Editing a minibinder against the ATP synthase delta subunit

The target is the delta subunit of the mitochondrial ATP synthase F(1) complex.

Target sequence: MLAARRLVPLLAARPPLLPRARGYAEPAAGPVPMAFTFASPTQVFYNAANVKQVDVPTLTGSFGILASHVPTLQVLKPGVVTVHAEDGTATKYFVSSGSVTVHADSTVQVLAEEAVTMDMLDLATAKSNLEKAVSEMAAASDEAAKAEAQIKVEANEALVKALE

Starting binder sequence: QSELRELLREQKRFAVELARENGMDEEAELAEEYYDALEEEGEQGASSDEARRRRLRLMQRLKVAIQRFIDAQAQ

Predicted structure:
Amino acid sequence: MLAARRLVPLLAARPPLLPRARGYAEPAAGPVPMAFTFASPTQVFYNAANVKQVDVPTLTGSFGILASHVPTLQVLKPGVVTVHAEDGTATKYFVSSGSVTVHADSTVQVLAEEAVTMDMLDLATAKSNLEKAVSEMAAASDEAAKAEAQIKVEANEALVKALE
Amino acid sequence: QSELRELLREQKRFAVELARENGMDEEAELAEEYYDALEEEGEQGASSDEARRRRLRLMQRLKVAIQRFIDAQAQ
């Protein structure tokens, strides 16, 4: 049991009548890992996998998602998603944007518009794409094209920062 | 492919229900349109630049709506 984490409110331990237990300091048996799904429109990275924690870059800041999180819908910012497996390994993905749903039963679903593992990324390419996006924004003739170019700038800036 | 479709439908259902439970009917419609567009593009196997641009505009509108909701909760 590696999973001891900051407890939820005064009734932090779940009733032992339900088969759901947190990972440490909890009076109930064993940890209850979250069921984590992470996908893009073109591929599935995780499908209902048991993980310990997921860190996501949201509009309200980066936060960690643990089992028993309050139900919520969030939107991803460009940045790094980190998946912490129960064995302690961490896998990092860069995402451009997307959504996160956290369900009351500890199911967590992340859908990213674009996602790649950090190992597959190249800083020089990211800098080149950032320069291209900045040029596109400067050359944009209407508000829609400018807004789309600004999204690209924001994503590539975050990517360059993550790779430096 | 069928795993992705199931995910999209589950996430759509959750997002729409959560928005409606909070009186956010416009946001529920935006979410429905967004996830429906994703499912349609996935079934075609590839998307056009036009379809992708439309989908990203829907996501941007949804971001604004969610941010507005979050800001209202912080008051």
């Amino acid at each position: 049991m590696l999973a001891a984490r900051r407890l939820v409110p005064l009734l932090a331990a779940r009733p032992p009548l339900l088969p759901r237990a947190r990972g440490y300091a909890e009076p109930a048996a064993g940890p209850v890992p979250m069921a984590f799904t992470f996908a893009s429109p073109t591929q599935v990275f995780y499908n209902a996998a048991n993980v310990k924690q997921v860190d996501v870059p949201t509009l309200t800041g980066s936060f960690g998602i643990l089992a028993s999180h309050v139900p919520t819908l969030q939107v991803l910012k460009p940045g790094v998603v980190t998946v912490h497996a129960e064995d302690g390994t961490a896998t990092k993905y860069f995402v451009s944007s997307g959504s996160v749903t956290v369900h009351a039963d500890s199911t967590v679903q992340v859908l990213a518009e674009e996602a790649v593992t950090m190992d597959m990324l190249d800083l020089a390419t990211a800098k080149s794409n950032l320069e291209k996006a900045v040029s596109e924004m400067a050359a944009a003739s209407d508000e829609a094209a400018k807004a789309e170019a600004q999204i690209k700038v924001e994503a590539n800036e975050a990517l360059v920062k993550a790779l430096e | 492919q069928s795993e992705l479709r199931e995910l999209l439908r589950e996430q759509k259902r959750f997002a729409v229900e959560l928005a409606r439970e909070n009186g956010m009917d416009e946001e529920a419609e935006l979410a429905e349109e967004y996830y429906d567009a994703l499912e349609e593009e996935g079934e075609q196997g590839a998307s056009s630049d036009e379809a992708r641009r439309r989908r990203l505009r829907l996501m941007q509108r949804l971001k604004v709506a969610i941010q507005r909701f979050i800001d209202a909760q912080a008051q």

All structures and outcomes here are computed rather than measured, with each effect judged by comparing predicted interfaces.

What does L38P do in the binder's second helix, where Leu38 rests against the target's Pro41 and Leu111? Predicted binding is weaker, so the starting design remains the reference, the best design so far. The variant cannot be placed on the target with confidence, perhaps because proline, lacking a backbone NH, disrupts the helix.

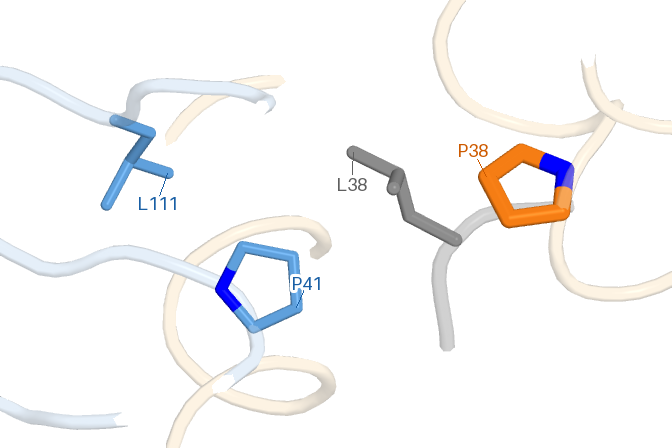
L38P beside target Pro41 and Leu111, with the old side chain gray, the new one orange and target residues blue. Dashes in these pictures mark polar contacts in a single prediction; the description keeps to bonds found in a majority of the models.

How does L7E fare, given that Leu7 in the binder's first helix touches target Thr37 and Gln109? The predicted effect is negative, and the edit is dropped. Again no reliable pose emerges; partly burying a charge in place of leucine may be costly.

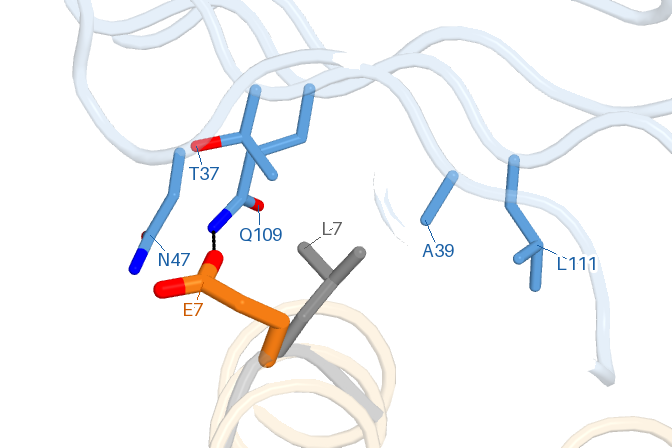
L7E with target Thr37, Ala39, Asn47, Gln109 and Leu111.

In the same helix, binder Gln11 touches target Thr101 and hydrogen-bonds to Ser99 and the backbone of Gln109. What happens with Q11F? The design is predicted to bind far more tightly and becomes the reference. The ring lies against target Thr37, Ala39, Gln109, Val110 and Leu111, and covering this strand surface probably outweighs the lost hydrogen bonds. The pose also shifts, moving binder Leu4 from target Pro41 to Thr42 and Val44.

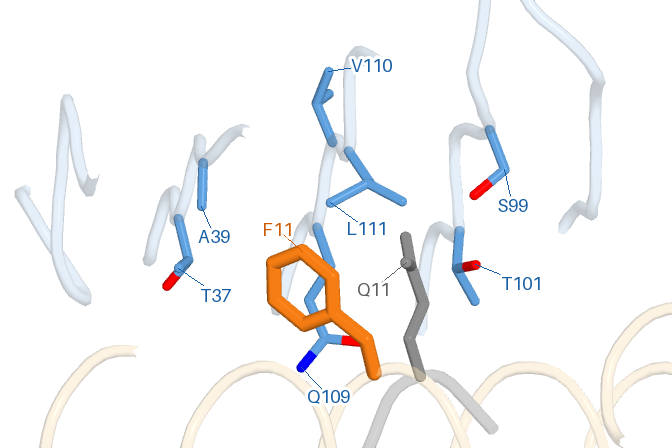
Q11F among target Thr37, Ala39, Ser99, Thr101, Gln109, Val110 and Leu111.

What follows from Y34F, where the binder's second-helix tyrosine contacts target Leu111 and hydrogen-bonds to Glu113? Predicted binding weakens, and tyrosine stays. Phenylalanine still meets both residues but has no hydroxyl, which suggests that the hydrogen bond matters.

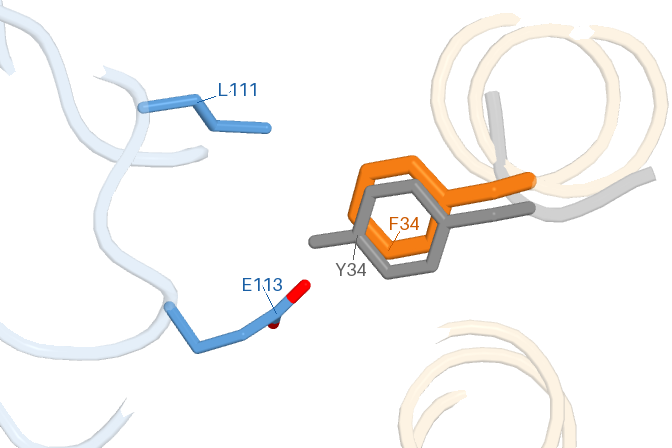
Y34F next to target Leu111 and Glu113.

Leu8, in the binder's first helix, now only grazes target Leu111. What does L8Y change? Its predicted effect is negative, so the reference holds. Tyr8 touches target Pro41 and Leu111 and hydrogen-bonds to the backbone of Ser40 and Pro41, while binder Leu7 loses target Asn47. These contacts, mostly gains, do not readily explain the result.

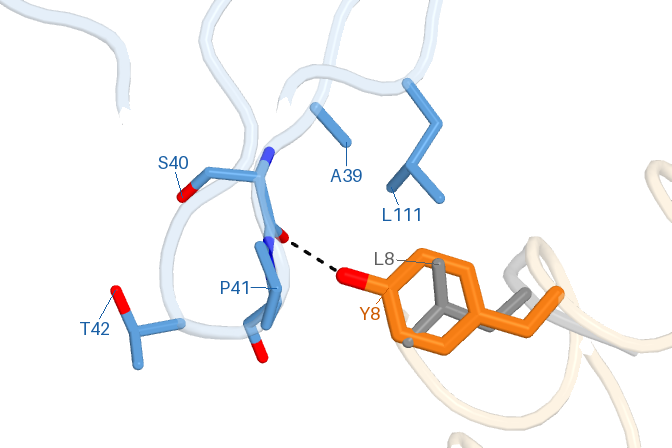
L8Y with target Ala39, Ser40, Pro41, Thr42 and Leu111.

What about L18G, which removes a first-helix side chain lying on target Thr72 and Leu73? Predicted binding is stronger, and the edit is carried forward. Gly18 itself makes little contact, but binder Ala19 now reaches target Leu73, binder Glu21 meets target Pro71, and binder Asn22 hydrogen-bonds to that proline's backbone. Losing bulk may let this end of the helix settle closer.

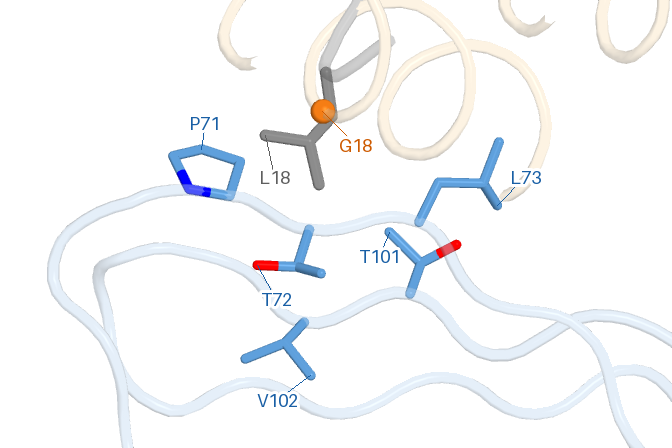
L18G near target Pro71, Thr72, Leu73, Thr101 and Val102.

How does the reference respond to F11Q, which takes the ring off target Thr37, Ala39, Gln109, Val110 and Leu111? The variant is predicted to bind far more weakly, so Phe11 is retained. Glutamine touches only target Gln109, and binder Glu21 and Asn22 lose their hold on target Pro71. This supports reading the ring as an anchor for the first helix.

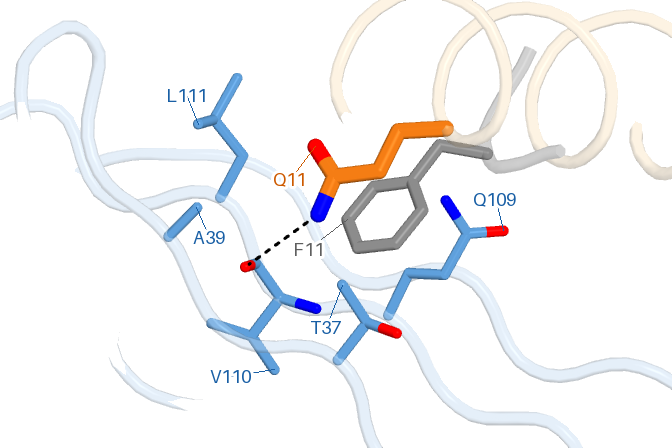
F11Q against target Thr37, Ala39, Gln109, Val110 and Leu111.

In the binder's third helix, Ile66 contacts target Leu59, Leu73 and Gln74. What comes of I66H? The predicted effect is positive, giving a new reference. His66 keeps target Leu59 and trades the other two for Val75, while binder Asn22 gains target Thr72. A flat ring may fit here better than a branched side chain, though the contacts leave the cause uncertain.

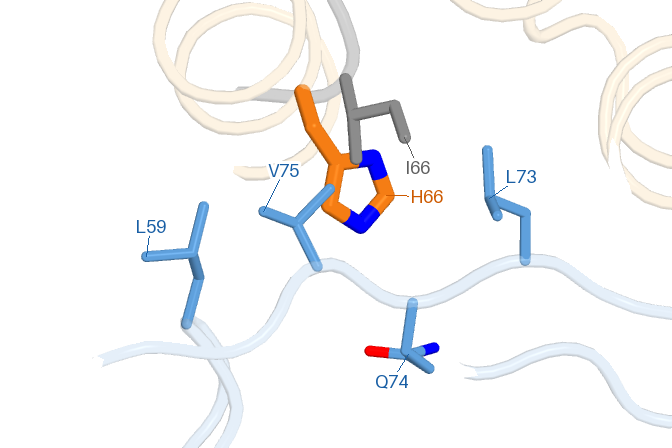
I66H beside target Leu59, Leu73, Gln74 and Val75.

What does D49P do to the third helix, where binder Asp49 has no lasting contact with the target? Predicted binding is about the same, and the reference stands. Pro49 also finds no steady partner. Its place early in the helix, where proline is easier to accommodate, may explain the tolerance.

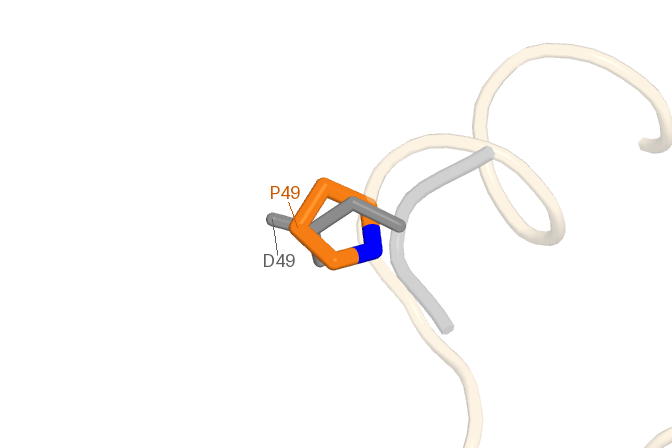
D49P, with no target residue near enough to draw.

Binder Phe14, in the first helix, sits on target His103, Thr107 and Gln109. How does F14R compare? The predicted effect is neutral, and the edit is set aside. Arg14 keeps target His103 and Gln109 and forms a salt bridge with Asp105, which may offset losing Thr107.

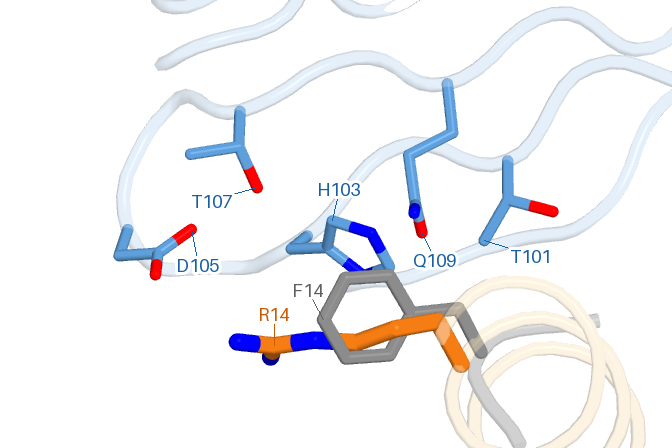
F14R with target Thr101, His103, Asp105, Thr107 and Gln109.

What happens with M24I, in a binder loop where methionine just brushes target Thr72 and Leu73? The design is predicted to bind more weakly, so Met24 stays. Ile24 makes no persistent contact. Among other shifts, binder Asn22 leaves target Thr72 and moves its hydrogen bond from the backbone of Pro71 to that of Leu73, and binder His66 loses target Leu59. The cost may therefore be indirect.

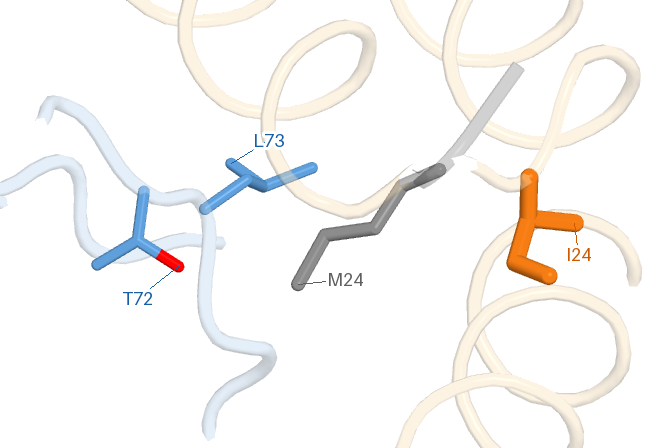
M24I near target Thr72 and Leu73.

How does Y34R fare, replacing the tyrosine that touches target Leu111 and hydrogen-bonds to Glu113? Predicted binding is weaker, and the reference is unchanged. Arg34 forms a salt bridge with target Glu113 and hydrogen-bonds to Ser99 and the Leu111 backbone, but binder Tyr35 loses its own bond to target Ser99. Since phenylalanine also falls short, this position seems to favor a ring and a hydroxyl together.

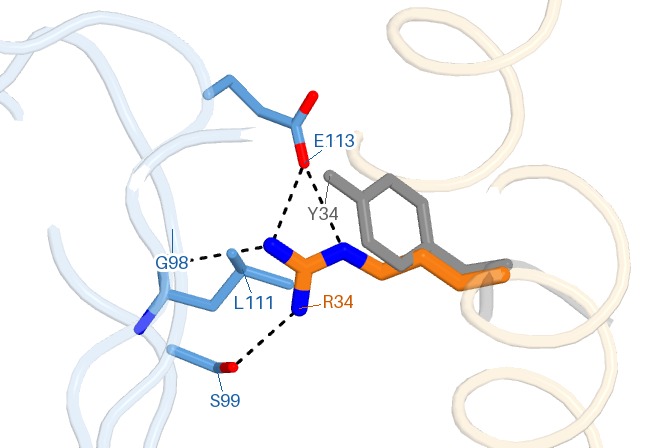
Y34R among target Gly98, Ser99, Leu111 and Glu113.

Binder Ile70, in the third helix, leans on target Leu59 and Thr60. What does I70L bring? Predicted binding holds steady, and isoleucine is kept. Leucine reaches the same pair, so either nonpolar shape appears to serve.

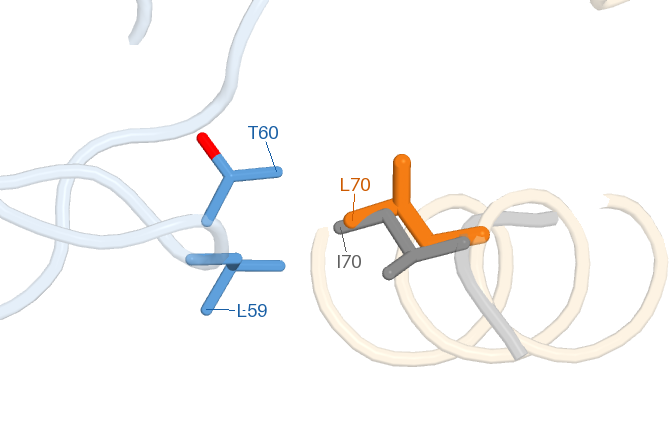
I70L next to target Leu59 and Thr60.

What if F14T puts a small polar residue where the ring covers target His103, Thr107 and Gln109? The design is predicted to bind about as tightly, leaving the reference in place. Thr14 touches target His103 and hydrogen-bonds to Gln109, possibly making up for its smaller surface.

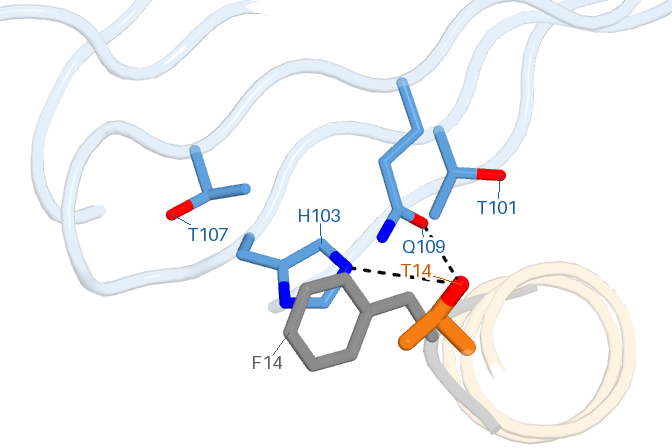
F14T with target Thr101, His103, Thr107 and Gln109.

Glu10 in the binder's first helix hydrogen-bonds to target Gln109. What results from E10T? The predicted effect is negligible, and Glu10 remains. Threonine only skims target Gln109, suggesting that the bond contributes little.

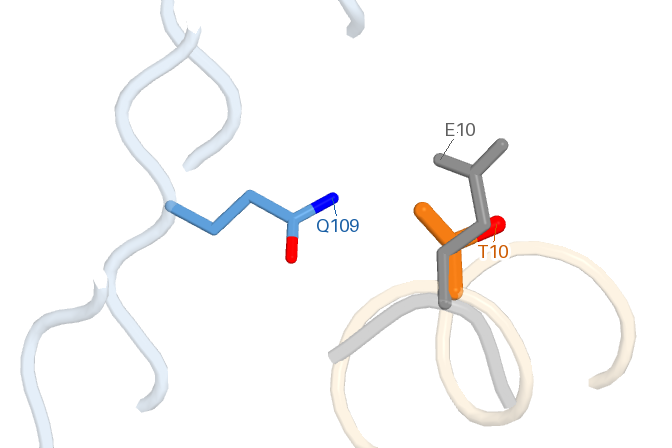
E10T beside target Gln109.

How does F14M do, swapping the ring on target His103, Thr107 and Gln109 for a flexible chain? Predicted binding is essentially unchanged, and the edit is not adopted. Met14 retains target His103 and Gln109, and binder Leu4 gains target Gln43. Every residue tried at position 14 reaches that histidine and Gln109, which may be all the site needs.

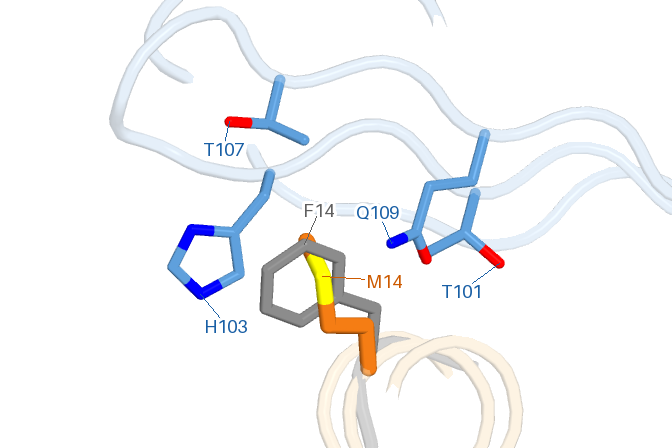
F14M near target Thr101, His103, Thr107 and Gln109.

The best design overall carries Q11F, L18G and I66H. It has a confidently modelled interface and is predicted to bind far more tightly than the start.

Final binder sequence: QSELRELLREFKRFAVEGARENGMDEEAELAEEYYDALEEEGEQGASSDEARRRRLRLMQRLKVAHQRFIDAQAQ

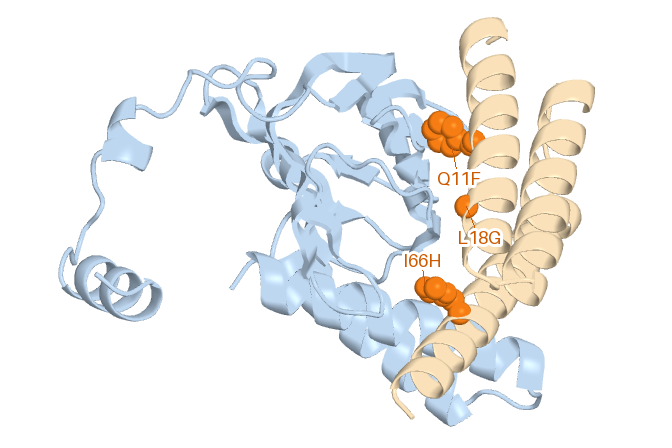
The whole final complex, with the target pale blue, the binder pale orange and the side chains that differ from the start as orange spheres.

Above all, the predictions favor phenylalanine over glutamine at binder position 11, spread across the target's strands around Ala39, Val110 and Leu111. They also favor glycine at 18, with its neighbors against target Pro71 to Leu73, histidine at 66 against target Leu59 and Val75, and tyrosine at 34 bonded to target Glu113. Binder position 14 accepts varied side chains, while 10 tolerates threonine, 49 proline and 70 leucine.

The predictions argue for keeping the binder's leucines at 7, 8 and 38 and its methionine at 24, and for avoiding glutamate at 7, tyrosine at 8, proline at 38, isoleucine at 24, and phenylalanine or arginine at 34. Extra hydrogen bonds or a new salt bridge do not by themselves ensure stronger predicted binding to this target.